Interviewer: The target is homoserine O-acetyltransferase from Liquorilactobacillus: MKQKLLILNLMPNKLETEKQLNYVFKNNNENLEKTYIYLGTHHFKSIQPQSVKERYRSFKEIKFDYYDGLIVTGAPIEHIPFTEVDYWVEFKQLIEWTKKHCKKALLLCWAAQAGMYCIAKVPKRVCKEKLFGIYELTTYTTQHVLLQGMDDNICMPFSRYSTNEAKDLKPEKFNIIANSSIAGPTIIETKDRQFTFITGHPEYETQTLDQEYQRDLSKKRKIKQPVNYYTGCGNKVINTWSGYSQQLFQNWLGTL

The starting binder is a nanobody: QVQLVESGGALVQPGGSLRLSCAASGRTISDFVMRWYRQAPGKEREWVAYIFFRDGLTLYEDSVKGRFTISRDDARNTVYLQMNSLKPEDTAVYYCAAQEVTPSEDILYWGQGTQVTVSS

In silico complex, binder last:
Amino acid sequence: MKQKLLILNLMPNKLETEKQLNYVFKNNNENLEKTYIYLGTHHFKSIQPQSVKERYRSFKEIKFDYYDGLIVTGAPIEHIPFTEVDYWVEFKQLIEWTKKHCKKALLLCWAAQAGMYCIAKVPKRVCKEKLFGIYELTTYTTQHVLLQGMDDNICMPFSRYSTNEAKDLKPEKFNIIANSSIAGPTIIETKDRQFTFITGHPEYETQTLDQEYQRDLSKKRKIKQPVNYYTGCGNKVINTWSGYSQQLFQNWLGTL
Amino acid sequence: QVQLVESGGALVQPGGSLRLSCAASGRTISDFVMRWYRQAPGKEREWVAYIFFRDGLTLYEDSVKGRFTISRDDARNTVYLQMNSLKPEDTAVYYCAAQEVTPSEDILYWGQGTQVTVSS
Repeated sequence: MKQKLLILNLMPNKLETEKQLNYVFKNNNENLEKTYIYLGTHHFKSIQPQSVKERYRSFKEIKFDYYDGLIVTGAPIEHIPFTEVDYWVEFKQLIEWTKKHCKKALLLCWAAQAGMYCIAKVPKRVCKEKLFGIYELTTYTTQHVLLQGMDDNICMPFSRYSTNEAKDLKPEKFNIIANSSIAGPTIIETKDRQFTFITGHPEYETQTLDQEYQRDLSKKRKIKQPVNYYTGCGNKVINTWSGYSQQLFQNWLGTL
Repeated sequence: QVQLVESGGALVQPGGSLRLSCAASGRTISDFVMRWYRQAPGKEREWVAYIFFRDGLTLYEDSVKGRFTISRDDARNTVYLQMNSLKPEDTAVYYCAAQEVTPSEDILYWGQGTQVTVSS
């Protein structure tokens, strides 16, 4: 029996993000009926391939249906106040709609921050320098379903100019499942466990941070190398996170 | 199961200080997010402070931030709440709690409470 999965893909390169998600879904892809969507009020800044235009449905087209899960990707707009984002009103409507139309929701990076703001006005705080690299997570449970099959060495990629602080997460509304002393809260859920927020990029592939680094260098932006990412004196990368990411997504999909 | 026993509650003047202790037995507190709650007369029980294991992350309710400090001593299996600059509105029964996460739900284990009274 296939699980109905709705995916709001807010990233500019739709096919790259689809590839990243399919990688972390791994063998679960066979059991997923995936529907990719967009928000009608989102002004696209880049031309999308025809296959994307033909497959993606608007939120308006699907809002009368029920889904087992919702995934919302990040977006490269963390320096813009939430209320100034062109699709902000529709995003808020989607979050409210989700409470009654999706069994579970998983929000990544920017979407995690935006979702926590929608639910409880959790502020985002702009960083002076990019939070950029691979960070080890501290977990606060031995038994949570999301962490089944993992050891204590969980790590995750981060690439953002904004953060959330634990002090702004009211314990009566949120549980902090994992944290980083540098990156802040990393895996958070609502008390009823309907919404899961991951403030990093577990879906990133081995070379994604390198590609972002080289892109920003080519644009002459101020940026440092991603921390804990390149090995030794070379630019060789050893992927330390993807096994954890695949297990995390498998565990979340198992809750649907 | 874990058993929690609070101690250290007393009558104290405004501006004073007090240290509460929460001794755990049955299981080690190193596996729990340890919490302090309080309940004033006629009010609902409210959270005061949390302390997470492994990295020592602490959270404080806004009205106590900067005045109260939660700490843990895993070797003694004990959690503390240092309360400074006490105010009459801090008068309450203070409860220690241990949060255990199961695959499907969170379980809270409660102590019996200790009375703190701040009056001139």

Where do they meet?

Designer: Numbering sequentially along each chain, the binder's CDR2 loop gathers around target Tyr140, while CDR3 reaches target Thr141, His144 and Arg193, near Lys191. All structures and binding changes here are computed predictions, not measurements.

Interviewer: What does leucine in place of Val101 do in CDR3?

Designer: Predicted affinity increases greatly, making this the baseline, the design that further swaps build on. Valine rests against target Thr141 and His144. Leucine gives up His144 but adds a backbone hydrogen bond to Thr141, while binder Pro103 gains target Gln143 and framework Trp47 loses target Glu172. The longer side chain may seat the loop better.

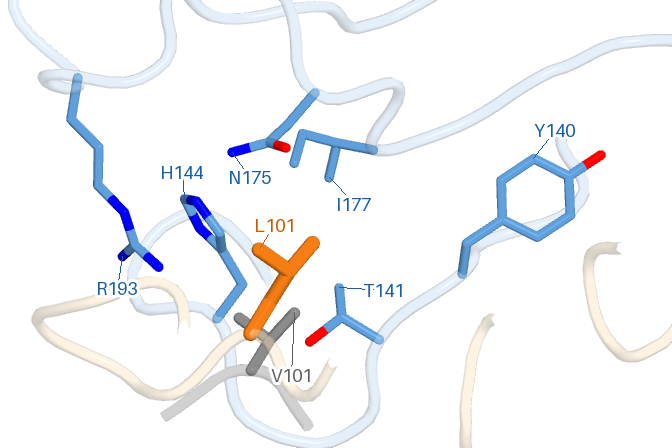
Leucine (orange) in place of Val101 (gray), with target residues in blue, including Thr141 and His144. In every panel, a dashed line is a polar contact in that particular model; the text goes by what most predictions agree on, which may be fewer bonds.

Interviewer: And glutamate in place of Asp106, also in CDR3?

Designer: It is predicted to stabilize the complex and joins the baseline. With Leu101 present, either acid forms a salt bridge to target Lys191, so glutamate's extra reach may simply improve the geometry.

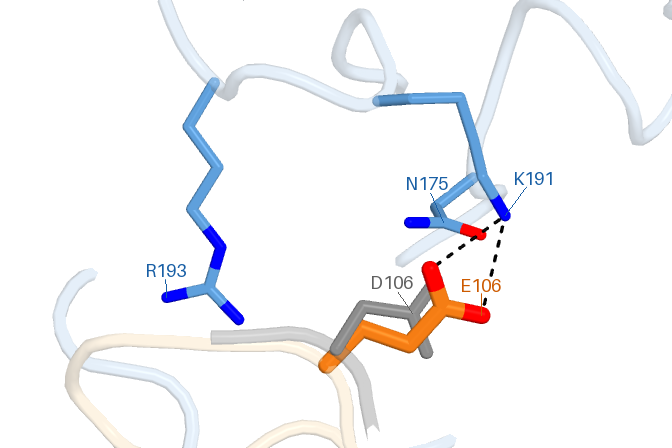
Glutamate in place of Asp106, with target Asn175, Lys191 and Arg193.

Interviewer: What about asparagine in place of Val33, in CDR1?

Designer: Predicted affinity decreases sharply, so valine stays. Valine only grazes target Tyr140, whereas asparagine hydrogen-bonds to its backbone. CDR3 gains contacts too, but binder Phe52 loses target Ile176, and binder Arg54 loses its bond to the backbone of target Thr139. Disturbing CDR2 may outweigh the gains.

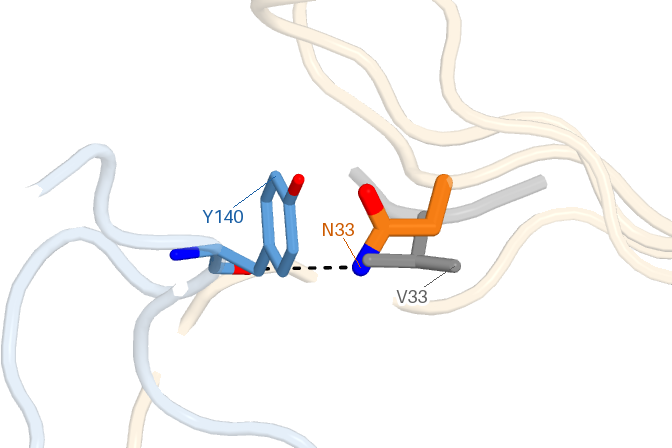
Asparagine in place of Val33, beside target Tyr140.

Interviewer: In CDR2, how does glycine in place of Leu57 fare?

Designer: It is predicted to destabilize the complex severely and is dropped. Leucine lies against target Tyr140 and Ala166. The variant cannot be placed reliably, but glycine has no side chain to supply that packing.

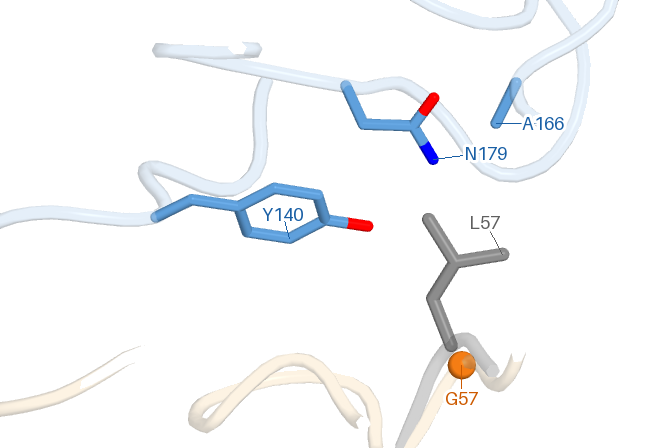
Glycine in place of Leu57, with target Tyr140 and Ala166.

Interviewer: And histidine in place of Leu101?

Designer: Predicted affinity decreases steeply, and leucine remains. Both touch target Thr141 and His144 at this step. Histidine adds packing with target Asn175 and a hydrogen bond to Arg193, but loses the backbone bond to Thr141. A polar ring may fit less comfortably here, despite the added contacts.

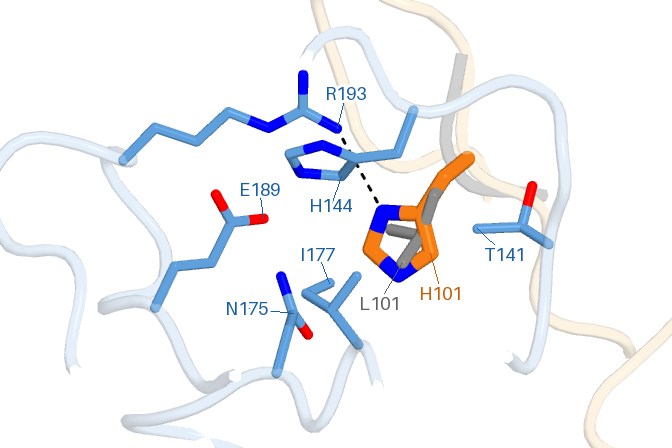
Histidine in place of Leu101, among target Thr141, His144, Asn175 and Arg193.

Interviewer: What of leucine in place of Phe52, with aspartate in place of Pro103?

Designer: The pair is predicted to destabilize the complex greatly and is set aside. In CDR2, Phe52 contacts target Tyr140 and Ile176. In CDR3, Pro103 meets target Gln143, and its backbone bonds to Arg193. The variant's placement is uncertain, and neither swap can be blamed alone.

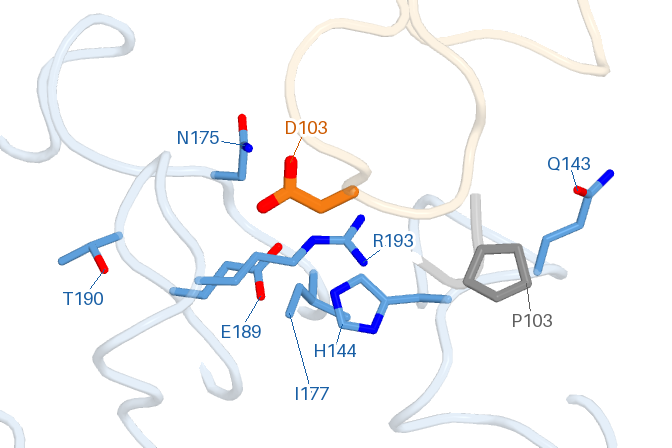
Aspartate in place of Pro103, overlaid on the baseline pose near target Gln143 and Arg193.

Interviewer: How about tyrosine in place of Glu106?

Designer: There is a large decrease in predicted affinity, so glutamate stays. Tyrosine packs against and hydrogen-bonds to target Asn175 and Glu189, but forfeits the salt bridge to Lys191. That suggests the negative charge matters more than added surface.

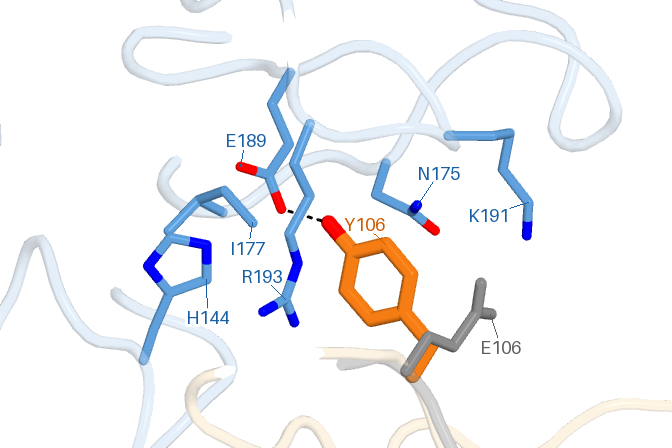
Tyrosine in place of Glu106, with target Asn175, Glu189 and Lys191.

Interviewer: And phenylalanine in place of both Asp55 and Leu57, in CDR2?

Designer: Predicted affinity decreases greatly, and neither is kept. Asp55 lies against target Thr138 and hydrogen-bonds to Tyr140, which binder Leu57 also touches. The rings may crowd this patch and remove that bond, though there is no dependable structure to separate their effects.

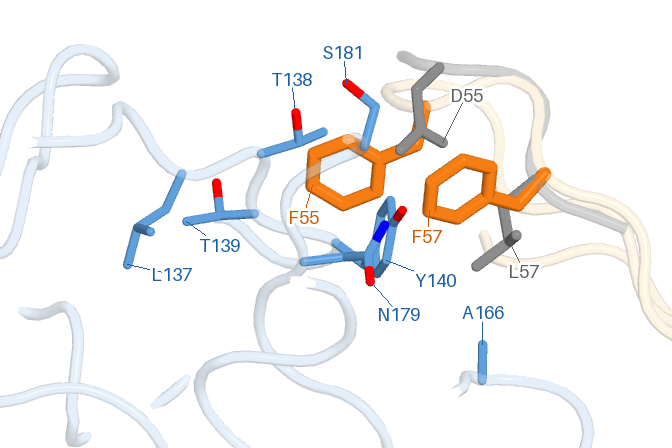
Phenylalanine in place of Asp55 and Leu57, overlaid on the baseline pose near target Thr138, Tyr140 and Ala166.

Interviewer: What follows from isoleucine in place of Phe52, plus arginine in place of Glu100?

Designer: This step is predicted to destabilize the complex strongly, so the baseline holds. It removes the ring beside target Tyr140 and reverses the charge of a CDR3 residue that hydrogen-bonds to target Gln143. Either could matter, and the new contacts are unresolved.

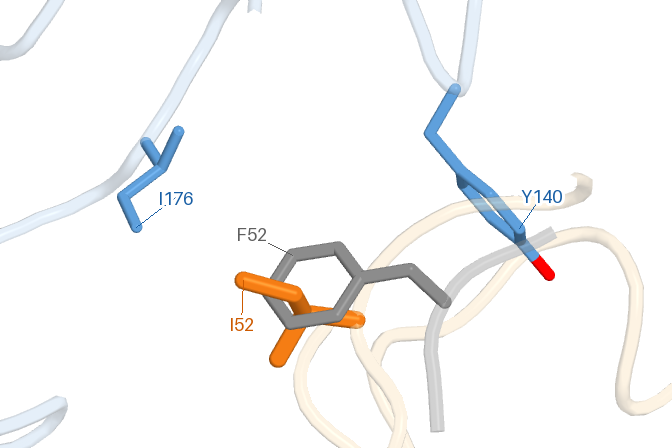
Isoleucine in place of Phe52, with target Tyr140 and Ile176.

Interviewer: And leucine in place of Phe52, with phenylalanine in place of Glu105?

Designer: Predicted affinity again decreases sharply, and both are discarded. In CDR3, the Glu105 backbone bonds to target Arg193, while the variant has no trustworthy placement. Losing Phe52 is a recurring suspect, but it is never changed alone.

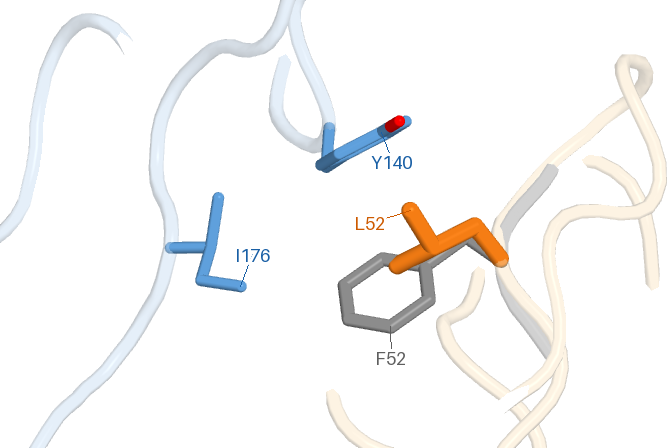
Leucine in place of Phe52, overlaid on the baseline pose by target Tyr140 and Ile176.

Interviewer: What does asparagine in place of Pro103 do?

Designer: It is predicted to destabilize the complex greatly, so proline stays. Asparagine keeps the backbone bond to target Arg193 and adds a bond to the backbone of target Val145, but loses Gln143. Binder Leu57 also parts from target Ala166. Proline's rigid ring may hold CDR3 in a useful shape.

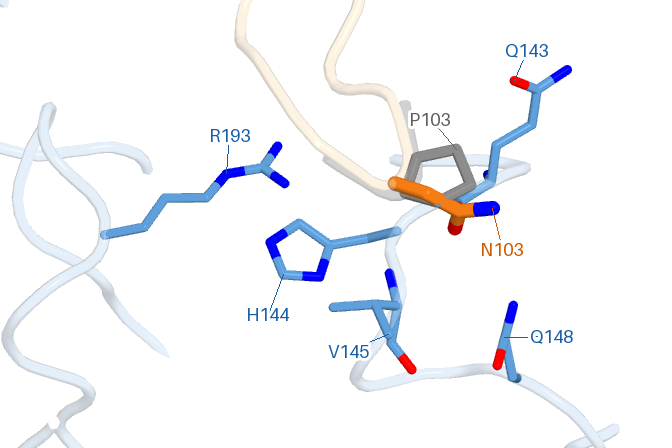
Asparagine in place of Pro103, with target Gln143, Val145 and Arg193.

Interviewer: And serine in place of Arg54, in CDR2?

Designer: Predicted affinity decreases steeply, and arginine is retained. It lies along target Thr138, hydrogen-bonds to Thr139 and forms a salt bridge with Asp152. Serine's contacts are uncertain, but a short, neutral side chain is unlikely to do those jobs.

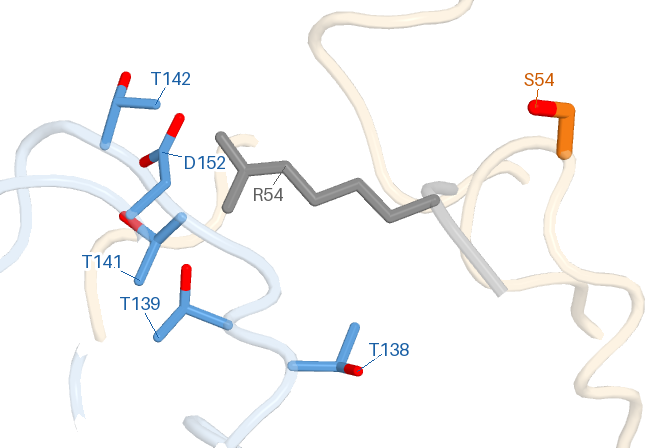
Serine in place of Arg54, overlaid on the baseline pose near target Thr138, Thr139 and Asp152.

Interviewer: How about valine in place of Ser104, in CDR3?

Designer: Predicted affinity is essentially unchanged, so the baseline stands. Either residue just brushes target Arg193. Binder Glu106 gains a hydrogen bond to target Asn175 without evident benefit.

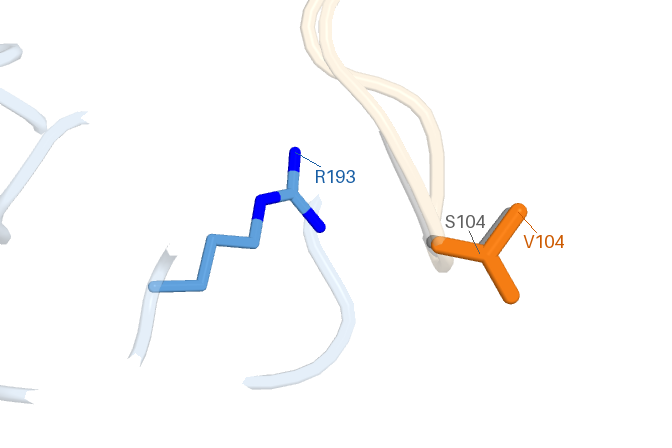
Valine in place of Ser104, beside target Arg193.

Interviewer: What of valine in place of Tyr50, in CDR2, with threonine in place of Ser104?

Designer: Together they are predicted to stabilize the complex, and both enter the baseline. Valine rests on target Pro171 as tyrosine does, and threonine, like serine, hardly meets target Arg193. The contacts neither explain the gain nor show which swap supplies it.

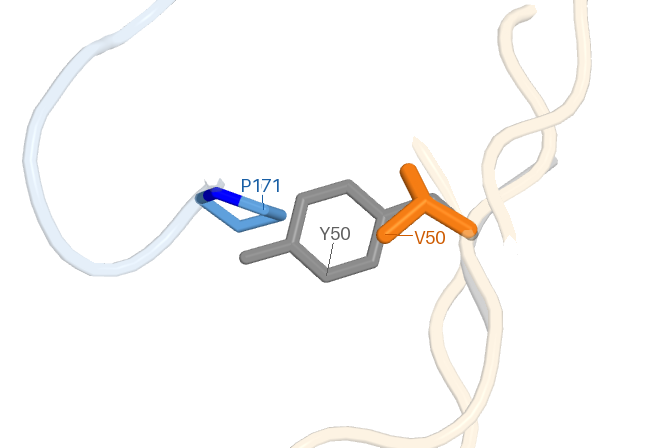
Valine in place of Tyr50, beside target Pro171.

Interviewer: And tyrosine in place of Arg54, with aspartate in place of Glu106?

Designer: Predicted affinity decreases greatly, so neither carries forward. The new arrangement is unclear, but tyrosine cannot reproduce the salt bridge to target Asp152, and aspartate undoes the earlier favorable swap beside target Lys191. Both may contribute.

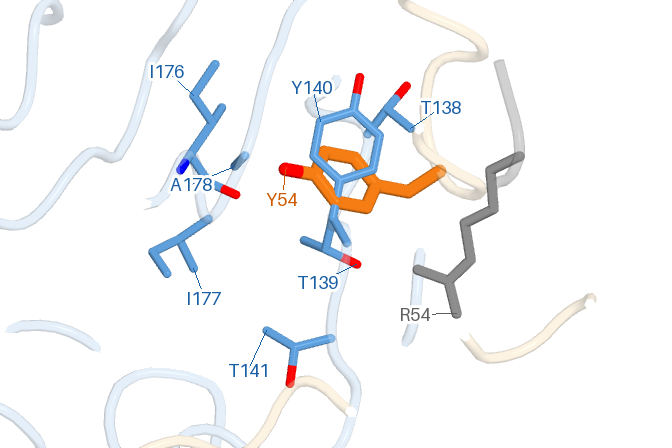
Tyrosine in place of Arg54, overlaid on the baseline pose near target Thr138, Thr139 and Tyr140.

Interviewer: What about proline in place of Phe53, in CDR2?

Designer: Predicted affinity stays about level, and phenylalanine remains. Proline also sits against target Tyr140, although binder Leu101 loses its backbone bond to target Thr141. An aromatic ring seems dispensable here.

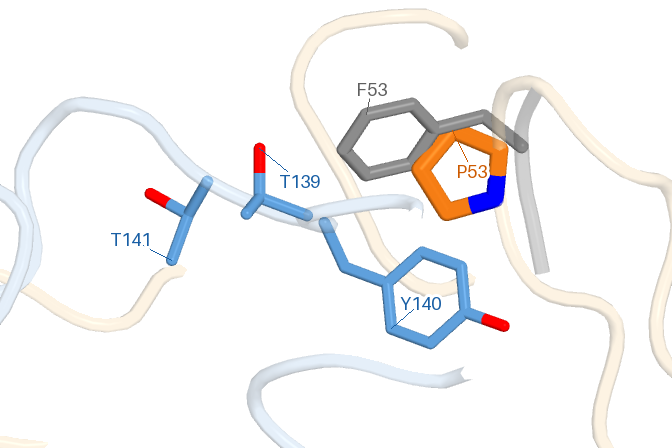
Proline in place of Phe53, with target Thr139, Tyr140 and Thr141.

Interviewer: Which design comes out best overall?

Designer: The one with valine in place of Tyr50, leucine in place of Val101, threonine in place of Ser104 and glutamate in place of Asp106. Its predicted affinity is far above the starting design's, and its interface is modelled with confidence.

Its sequence is: QVQLVESGGALVQPGGSLRLSCAASGRTISDFVMRWYRQAPGKEREWVAVIFFRDGLTLYEDSVKGRFTISRDDARNTVYLQMNSLKPEDTAVYYCAAQELTPTEEILYWGQGTQVTVSS

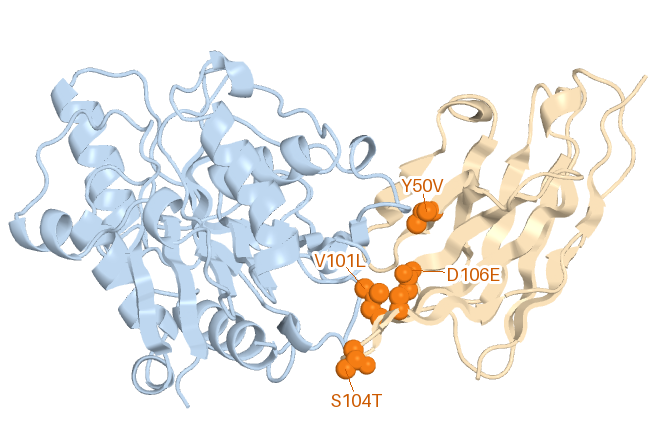
The whole final complex, with the target pale blue, the binder pale orange and side chains that differ from the start as orange spheres.

Interviewer: So what does this target want from a binder?

Designer: The predictions favor a CDR2 that packs around target Tyr140, with leucine at binder position 57 and arginine at 54 reaching target Asp152. Binder Phe52 and Asp55 also look worth keeping, though that evidence comes from paired swaps. In CDR3, they favor aliphatic leucine at 101 against target Thr141, proline at 103, backbone bonds to target Arg193, and an acid at 106, preferably glutamate, facing target Lys191. Binder Val50 and Thr104 are favored as a pair, and positions 53 and 104 tolerate some variation.

They argue against stripping down the side chains at binder positions 54 and 57, putting tyrosine at 106, or introducing asparagine at 33 or 103 or histidine at 101. New hydrogen bonds at these sites do not appear to repay the contacts they displace.